# Side-chain substitutions in a nanobody against a DUF7716 protein

The target is a DUF7716 domain-containing protein from Burkholderiaceae.

Target sequence: MPTIPATTASLKHILEHPGDFHGWLCLPQTPWTLDTEAAFIEDAANTEAATPPTTAPHPDWRVTLNSATIEDIVINAHDQVDEPTATQLFDAFVFYIDNQDFILL

Starting nanobody, numbered sequentially rather than by an antibody scheme: EVQLVESGGGLVQPGRSLTLSCAASGFISSDDVMGWYRQAPGKQRELVAAITDDSISYADSVKGRFTISRDNAKNSIYLQMNSLRPEDTALYYCAAFVSGERRIELIWGQGTQVTVSS

Here is the predicted structure of the unmutated complex.
Amino acid sequence: MPTIPATTASLKHILEHPGDFHGWLCLPQTPWTLDTEAAFIEDAANTEAATPPTTAPHPDWRVTLNSATIEDIVINAHDQVDEPTATQLFDAFVFYIDNQDFILL
Amino acid sequence: EVQLVESGGGLVQPGRSLTLSCAASGFISSDDVMGWYRQAPGKQRELVAAITDDSISYADSVKGRFTISRDNAKNSIYLQMNSLRPEDTALYYCAAFVSGERRIELIWGQGTQVTVSS
């Protein structure tokens, strides 16, 4: 049975409060929704922001983006739309993971 | 600050057994994930086994041969390795995923070498 980290937040909460989180976002298995519980991880042996952790706590979890990149995604969405919906932020997040580029909203 | 110290590695013949120990200094909640990882030369570090109060997981390659256990009173985890094979040769690391305020701190020990060779 997969092991889930004790400290999690929903993807919705993370995307709506991007400045509150630091580290590398880890997500469990796909598919993802706004209700997906996720955790930020920082490898104490490697604190450089540009270097992702080499492992997640379970094989079915994946390391995705650092918090700075997530914040940039949210800022970009706000530059395009005055009040992006949670769904628009989620779409922007998924698009960035799939394309390594910012979505056009 | 949490530190992890592994012990118990060594040189053994195929088919033999070893027990690895990992002692934590500092506080680790019983809800925090601890586990064993290994890295063979030229390969990436891989999960061997992980443990929480609620669950245990194993890599497929070690199921039925390795057993992880935890002693919360001693702030320690163990890895019983039976039926060792040459492909189990690696540097074995203890890891802890320590819950912080808004993130998880991944802490590593220094590693203990296990060499399985005839």

All structures and binding effects described here are computed predictions, and measurements could tell a different story.

## 1. S99->D

Binder S99, in CDR3, lightly brushes target A6 and T7. Replacing it with aspartate is expected to hurt binding severely, and the starting sequence remains the working design. The variant cannot be placed reliably on the target, possibly because a carboxylate is costly to shield from water beside this uncharged stretch of loop.

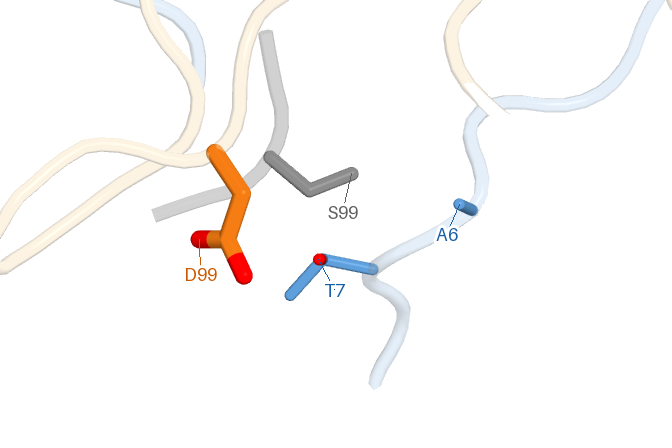
S99->D laid onto the earlier design's pose, with the old side chain in gray, the new one in orange and target A6 and T7 in blue. In every panel, a dashed line is a polar contact in that particular model; some don't hold up in repeat predictions, and the text doesn't count them.

## 2. I56->L

Binder I56 lies in CDR2 and makes no consistent contact with the target. With leucine in its place, predicted binding is essentially unchanged, and the substitution is not kept. Leucine finds no lasting partner either, which probably explains why the two isomers behave alike.

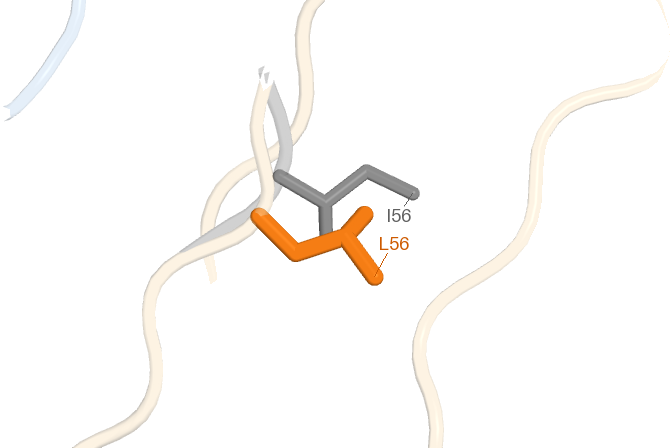
I56->L, with no target residue near enough to be drawn.

## 3. S99->Y

Binder S99, at the edge of target A6 and T7, now becomes tyrosine. This is predicted to weaken binding, so serine stays. No dependable binding geometry emerges. Since a neutral ring also does harm, though less than aspartate, the position appears sensitive to size as well as charge.

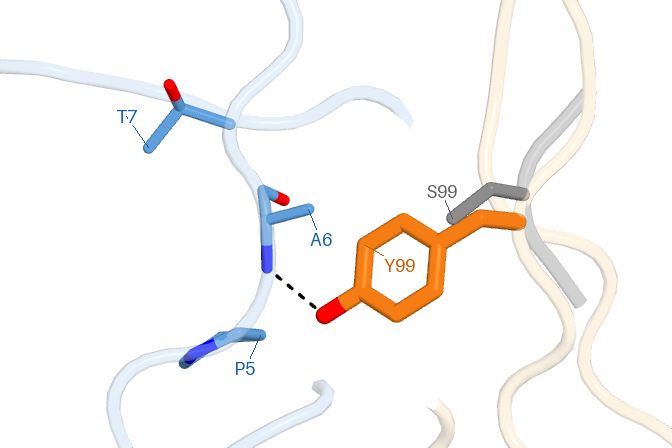
S99->Y beside target P5, A6 and T7.

## 4. S55->D

In CDR2, binder S55 grazes the target's first residues, M1, P2 and T3. Aspartate is expected neither to help nor to hurt, and it is not carried forward. The new side chain rests against M1 and P2 and hydrogen-bonds to the backbone of T3. Chain ends are often mobile, so contacts there may bring little net benefit.

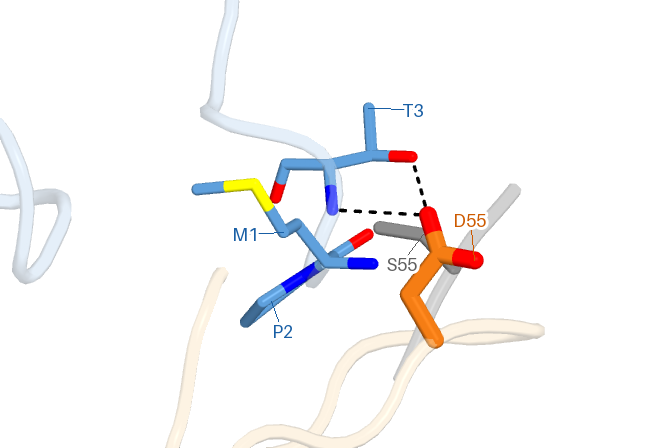
S55->D with target M1, P2 and T3.

## 5. F97->E

The ring of binder F97, in CDR3, lies against target strand residue I41 and loop residues A56 and P57. With glutamate, the modelled interface deteriorates sharply, and the variant is dropped. Its position on the target is uncertain. A likely cause is the exchange of a broad hydrophobic surface for a charge facing nonpolar side chains.

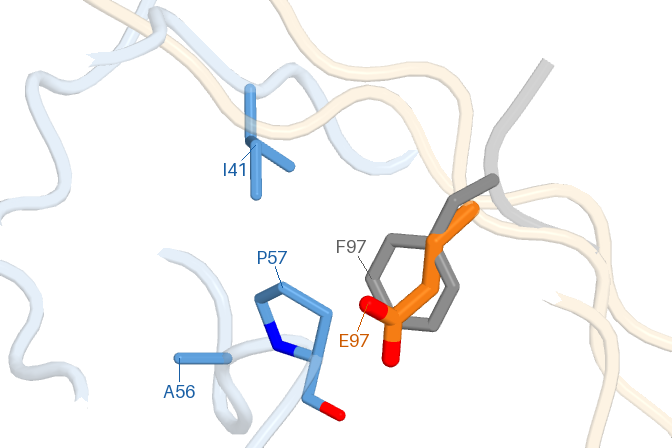
F97->E superimposed on the earlier design's pose, with target I41, A56 and P57.

## 6. F97->Q

Glutamine replaces the same binder ring that covers target I41, A56 and P57. Binding is predicted to weaken greatly, and F97 is retained. Again no reliable complex is obtained. Glutamine resembles glutamate but is neutral, so the loss of phenylalanine seems a better explanation than charge alone.

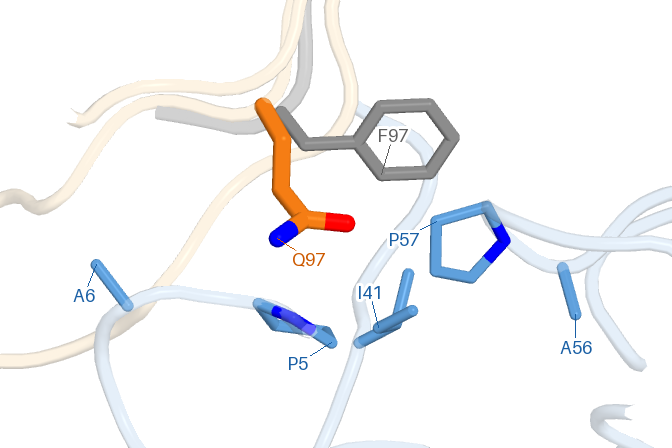
F97->Q overlaid on the earlier design's pose, near target P5, A6, I41, A56 and P57.

## 7. V33->M

Binder V33, in CDR1, sits against target T3. Methionine here is predicted to strengthen binding, and this variant becomes the working design.

M33 contacts target P57 and H58 instead, suggesting that a longer, flexible hydrophobic chain can reach a loop that valine cannot. Nearby, binder Y37 gains a hydrogen bond to target T55, and binder S57 meets target P59 while framework L47 loses contact with it. The benefit may come from this broader resettling around the loop.

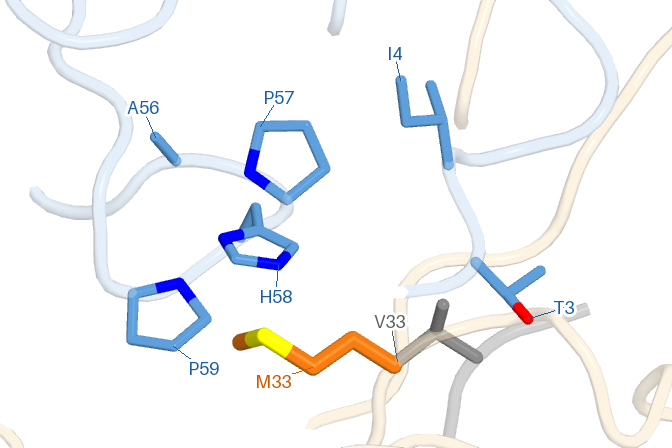
V33->M among target T3, I4, A56, P57, H58 and P59.

## 8. F97->M + R103->P

In the working design, binder F97 contacts target T55, A56 and P57, while binder R103, also in CDR3, lies along target F40 and E42 and forms a salt bridge with the latter. Together the substitutions are expected to hurt badly, and neither is kept.

No trustworthy pose results. Methionine gives up the flat ring, and proline removes the positive charge while constraining the backbone beside a target strand. Either could be responsible.

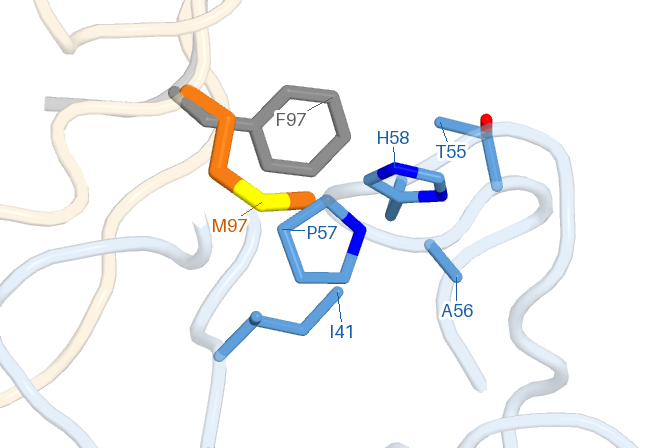
F97->M laid onto the earlier design's pose, with target I41, T55, A56, P57 and H58.

## 9. D54->L + R103->K

Binder D54, in CDR2, has no stable partner, whereas binder R103 contacts target F40 and pairs with the charge of E42. The modelled interface deteriorates greatly, leaving the working design as it is.

The nanobody adopts a different pose, in which its L54 touches target I97 and makes a backbone hydrogen bond with target Q100, and its K103 meets target T55. Keeping a positive charge at 103 does not preserve the arrangement in this pair, although the effects of the lysine and the new hydrophobic leucine cannot be separated.

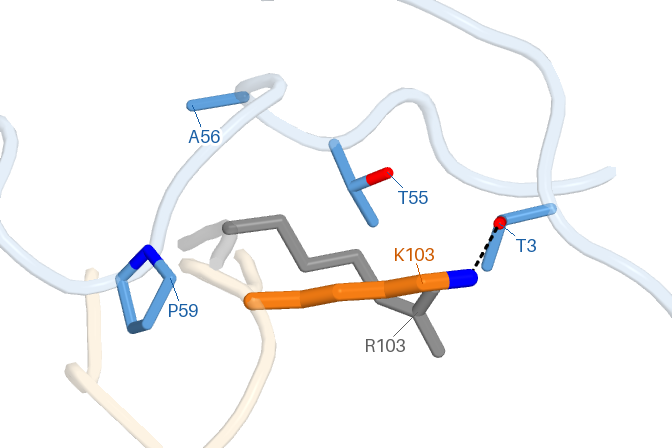
R103->K with the old binder laid onto the new pose, showing target T3, T55, A56 and P59.

## 10. S99->D

Aspartate is introduced again, now in the M33 background, where binder S99 rests against target T7. A large loss of binding is predicted, and the substitution is discarded. As before, the complex cannot be modelled with confidence, consistent with a preference for a small, neutral residue beside this loop.

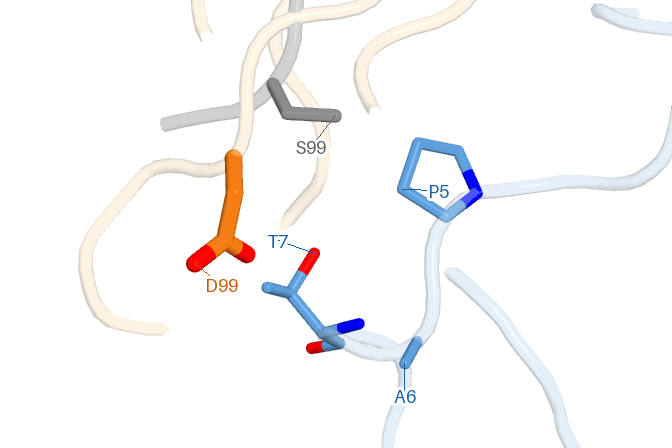
S99->D next to target P5, A6 and T7.

## 11. I104->V

Binder I104, in CDR3, pairs its backbone with target F40 and E42, while its side chain touches I41 and P57. Shortening it to valine is expected to hurt, so the working design stands. The backbone hydrogen bonds and the I41 contact survive, but the P57 contact disappears. Valine is probably too short to span the gap between the target's strand and loop.

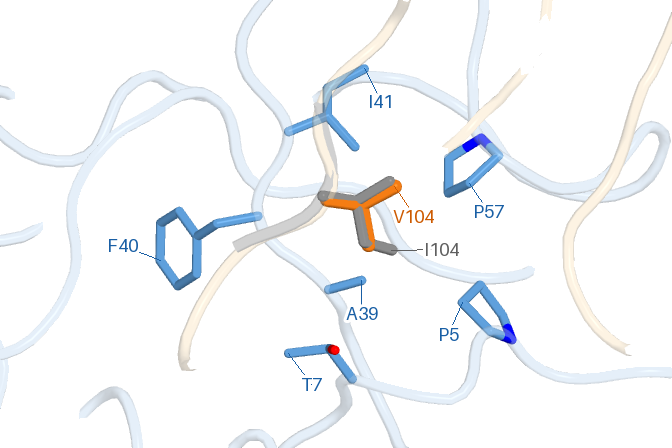
I104->V with target P5, T7, A39, F40, I41 and P57.

## 12. A50->V

Binder A50, in CDR2, only just reaches target P59. Valine leaves predicted binding about where it was and is not adopted. It does sit more fully against the proline ring, but that added contact brings no evident advantage.

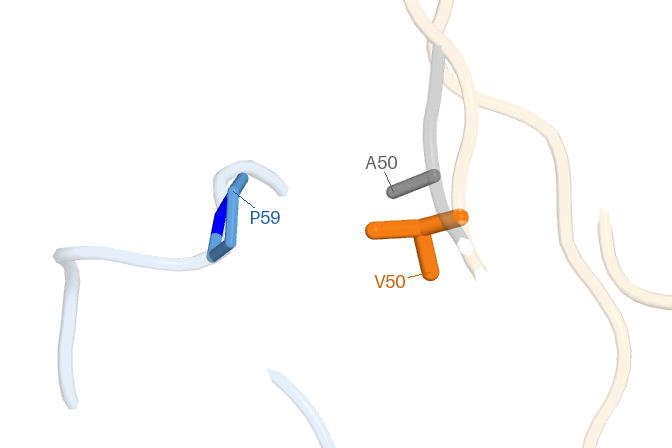
A50->V beside target P59.

## 13. S55->K + E105->I

Binder S55 now makes glancing contact with target H58, and binder E105, in CDR3, skims target E42 and A44. The modelled interface improves, and both substitutions enter the working design.

K55 forms a salt bridge with target D60, and binder R102 gains another with target D20. I105 remains as peripheral as the glutamate was, but removes a negative charge near target E42. Both changes plausibly suit this acidic surface, and neither can be credited alone.

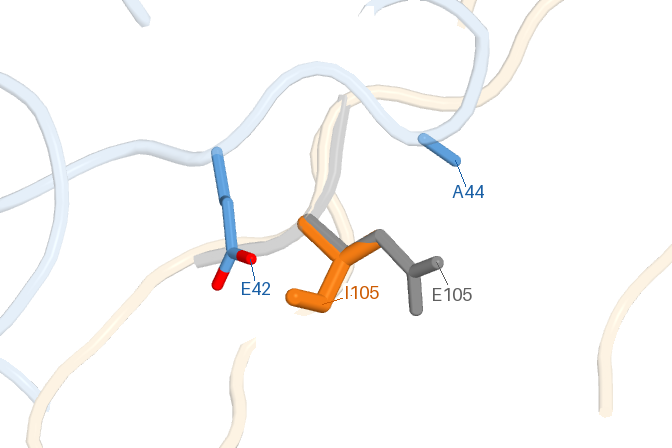
E105->I near target E42 and A44.

## 14. F97->I + I105->N

Binder F97 covers target T55, A56 and P57, while binder I105 has only marginal contact with target E42 and A44. This pair is predicted to weaken binding drastically and is rejected. The variant has no well-defined placement. Earlier results at 97 make the missing ring the likelier cause, even though isoleucine is hydrophobic, but asparagine may contribute.

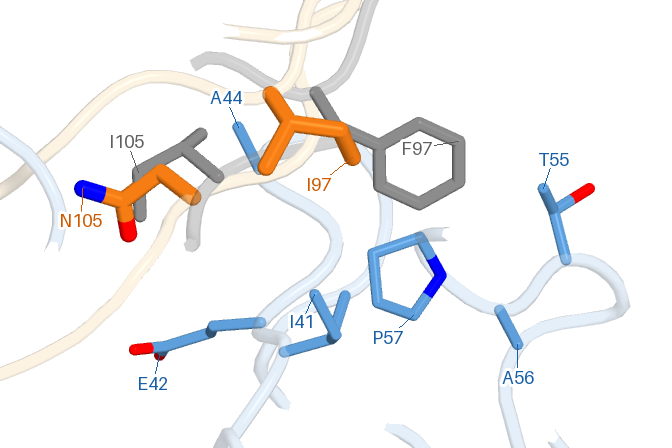
F97->I + I105->N with target I41, E42, A44, T55, A56 and P57.

## 15. M33->F

Binder M33 runs along target P57, H58 and P59. Phenylalanine is expected to hurt binding, and methionine is retained. The ring keeps P57 and P59 but loses H58, while binder F97 gains contact with target I41. A flexible chain may follow the contour of this loop better than a rigid ring.

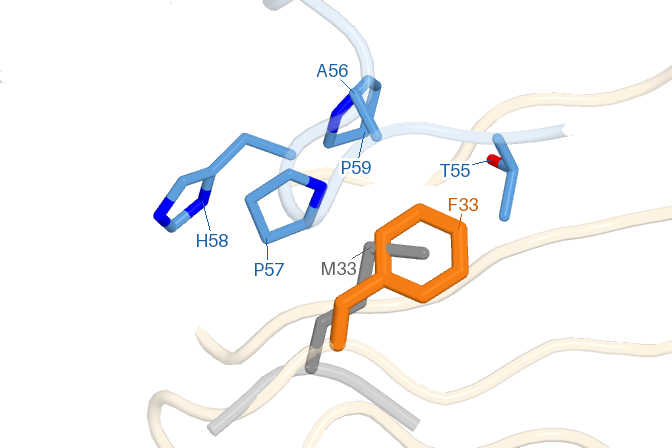
M33->F against target T55, A56, P57, H58 and P59.

## 16. I104->Y

Binder I104 now touches target A39, I41 and P57, with its backbone bonded to F40 and E42. Tyrosine is predicted to strengthen binding substantially and joins the working design.

Y104 preserves all these interactions and also reaches target T7. Binder F97 gains target I41, and binder E101 and R102 both gain target P5, although R102 loses its salt bridge with D20. Read alongside the valine result, this suggests that a larger side chain better fills the space between the strand and its neighboring loops.

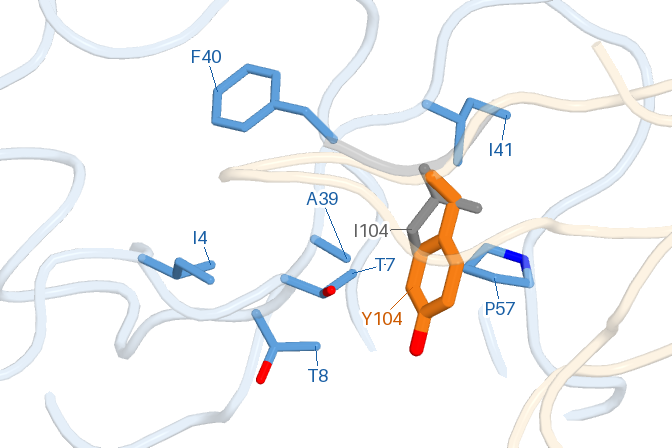
I104->Y surrounded by target I4, T7, T8, A39, F40, I41 and P57.

## 17. R102->Y

Binder R102, in CDR3, contacts target P5, D20 and F21 and shares a backbone hydrogen bond with A6. With tyrosine the modelled interface deteriorates severely, so arginine stays.

Y102 makes backbone hydrogen bonds with target A6, T7 and F40 and lies against A6, T8, A9 and F21. Binder I105 and L106 gain target E42 and I41, respectively, while binder M33 loses target P59 and binder Y104 loses target I41. These exchanges do not readily explain so large a decline, though removing a positive charge near target D20 may matter.

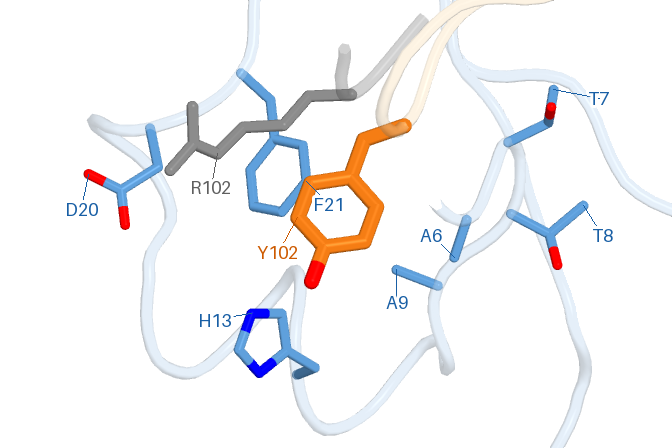
R102->Y with target A6, T7, T8, A9, H13, D20 and F21.

## 18. T52->A + L106->D

Binder T52, in CDR2, lightly touches target P57, H58 and P59. Binder L106, in CDR3, pairs its backbone with target E42 and A44 and leans on D43 and T55. The combination is expected to hurt greatly and is set aside.

No convincing complex is predicted. Aspartate would replace a hydrophobic contact with a negative charge beside target E42 and D43, a plausible source of repulsion, but a contribution from alanine cannot be excluded.

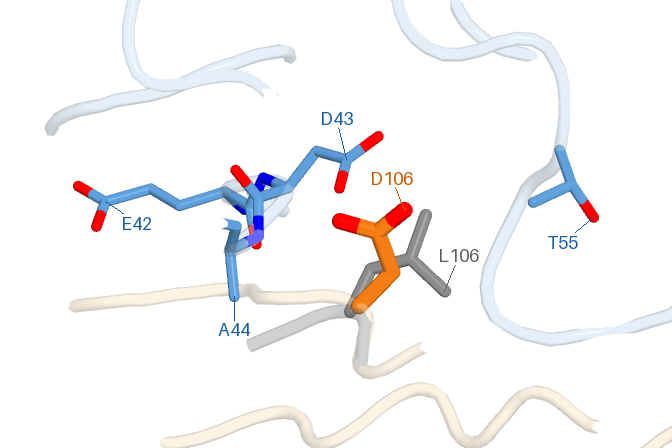
L106->D superimposed on the earlier design's pose, with target E42, D43, A44 and T55.

## The resulting design and the target's preferences

The best design overall is variant 16, which carries V33->M + S55->K + I104->Y + E105->I. Its interface is modelled with confidence, and it is predicted to bind far better than the starting nanobody.

Final sequence: EVQLVESGGGLVQPGRSLTLSCAASGFISSDDMMGWYRQAPGKQRELVAAITDDKISYADSVKGRFTISRDNAKNSIYLQMNSLRPEDTALYYCAAFVSGERRYILIWGQGTQVTVSS

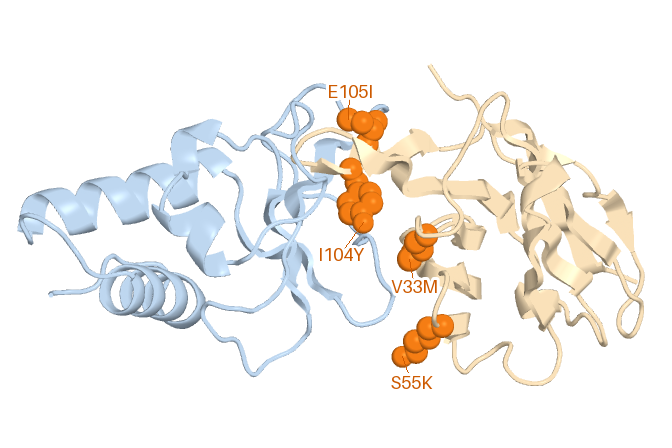
The whole final complex, with the target in pale blue, the binder in pale orange and the side chains that differ from the start as orange spheres.

The predictions favor a CDR3 that runs along the target's F40 to A44 segment, held by backbone hydrogen bonds from binder positions 104 and 106. They prefer phenylalanine at 97 and tyrosine at 104, both of which bridge target I41 and P57. Small, neutral serine suits position 99 beside target T7, and arginine suits 102 near target D20. Binder R103 and L106 also appear worth preserving, although they are changed only in pairs.

Along the target's T55 to D60 loop, the models prefer flexible methionine at binder 33 to valine or phenylalanine, with framework Y37 and W108 supporting target T55. Lysine at binder 55 and isoleucine at 105 are favored together, probably because they better match the target's negative charge. The single substitutions tried at binder 50 and 56 make little difference.

The predictions argue against removing the ring at 97, adding bulk or negative charge at 99, shortening 104 or placing tyrosine at 102, and more tentatively against an acid at 106. Added contacts alone are a poor guide, since they also appear in variants whose predicted binding is unchanged or much weaker.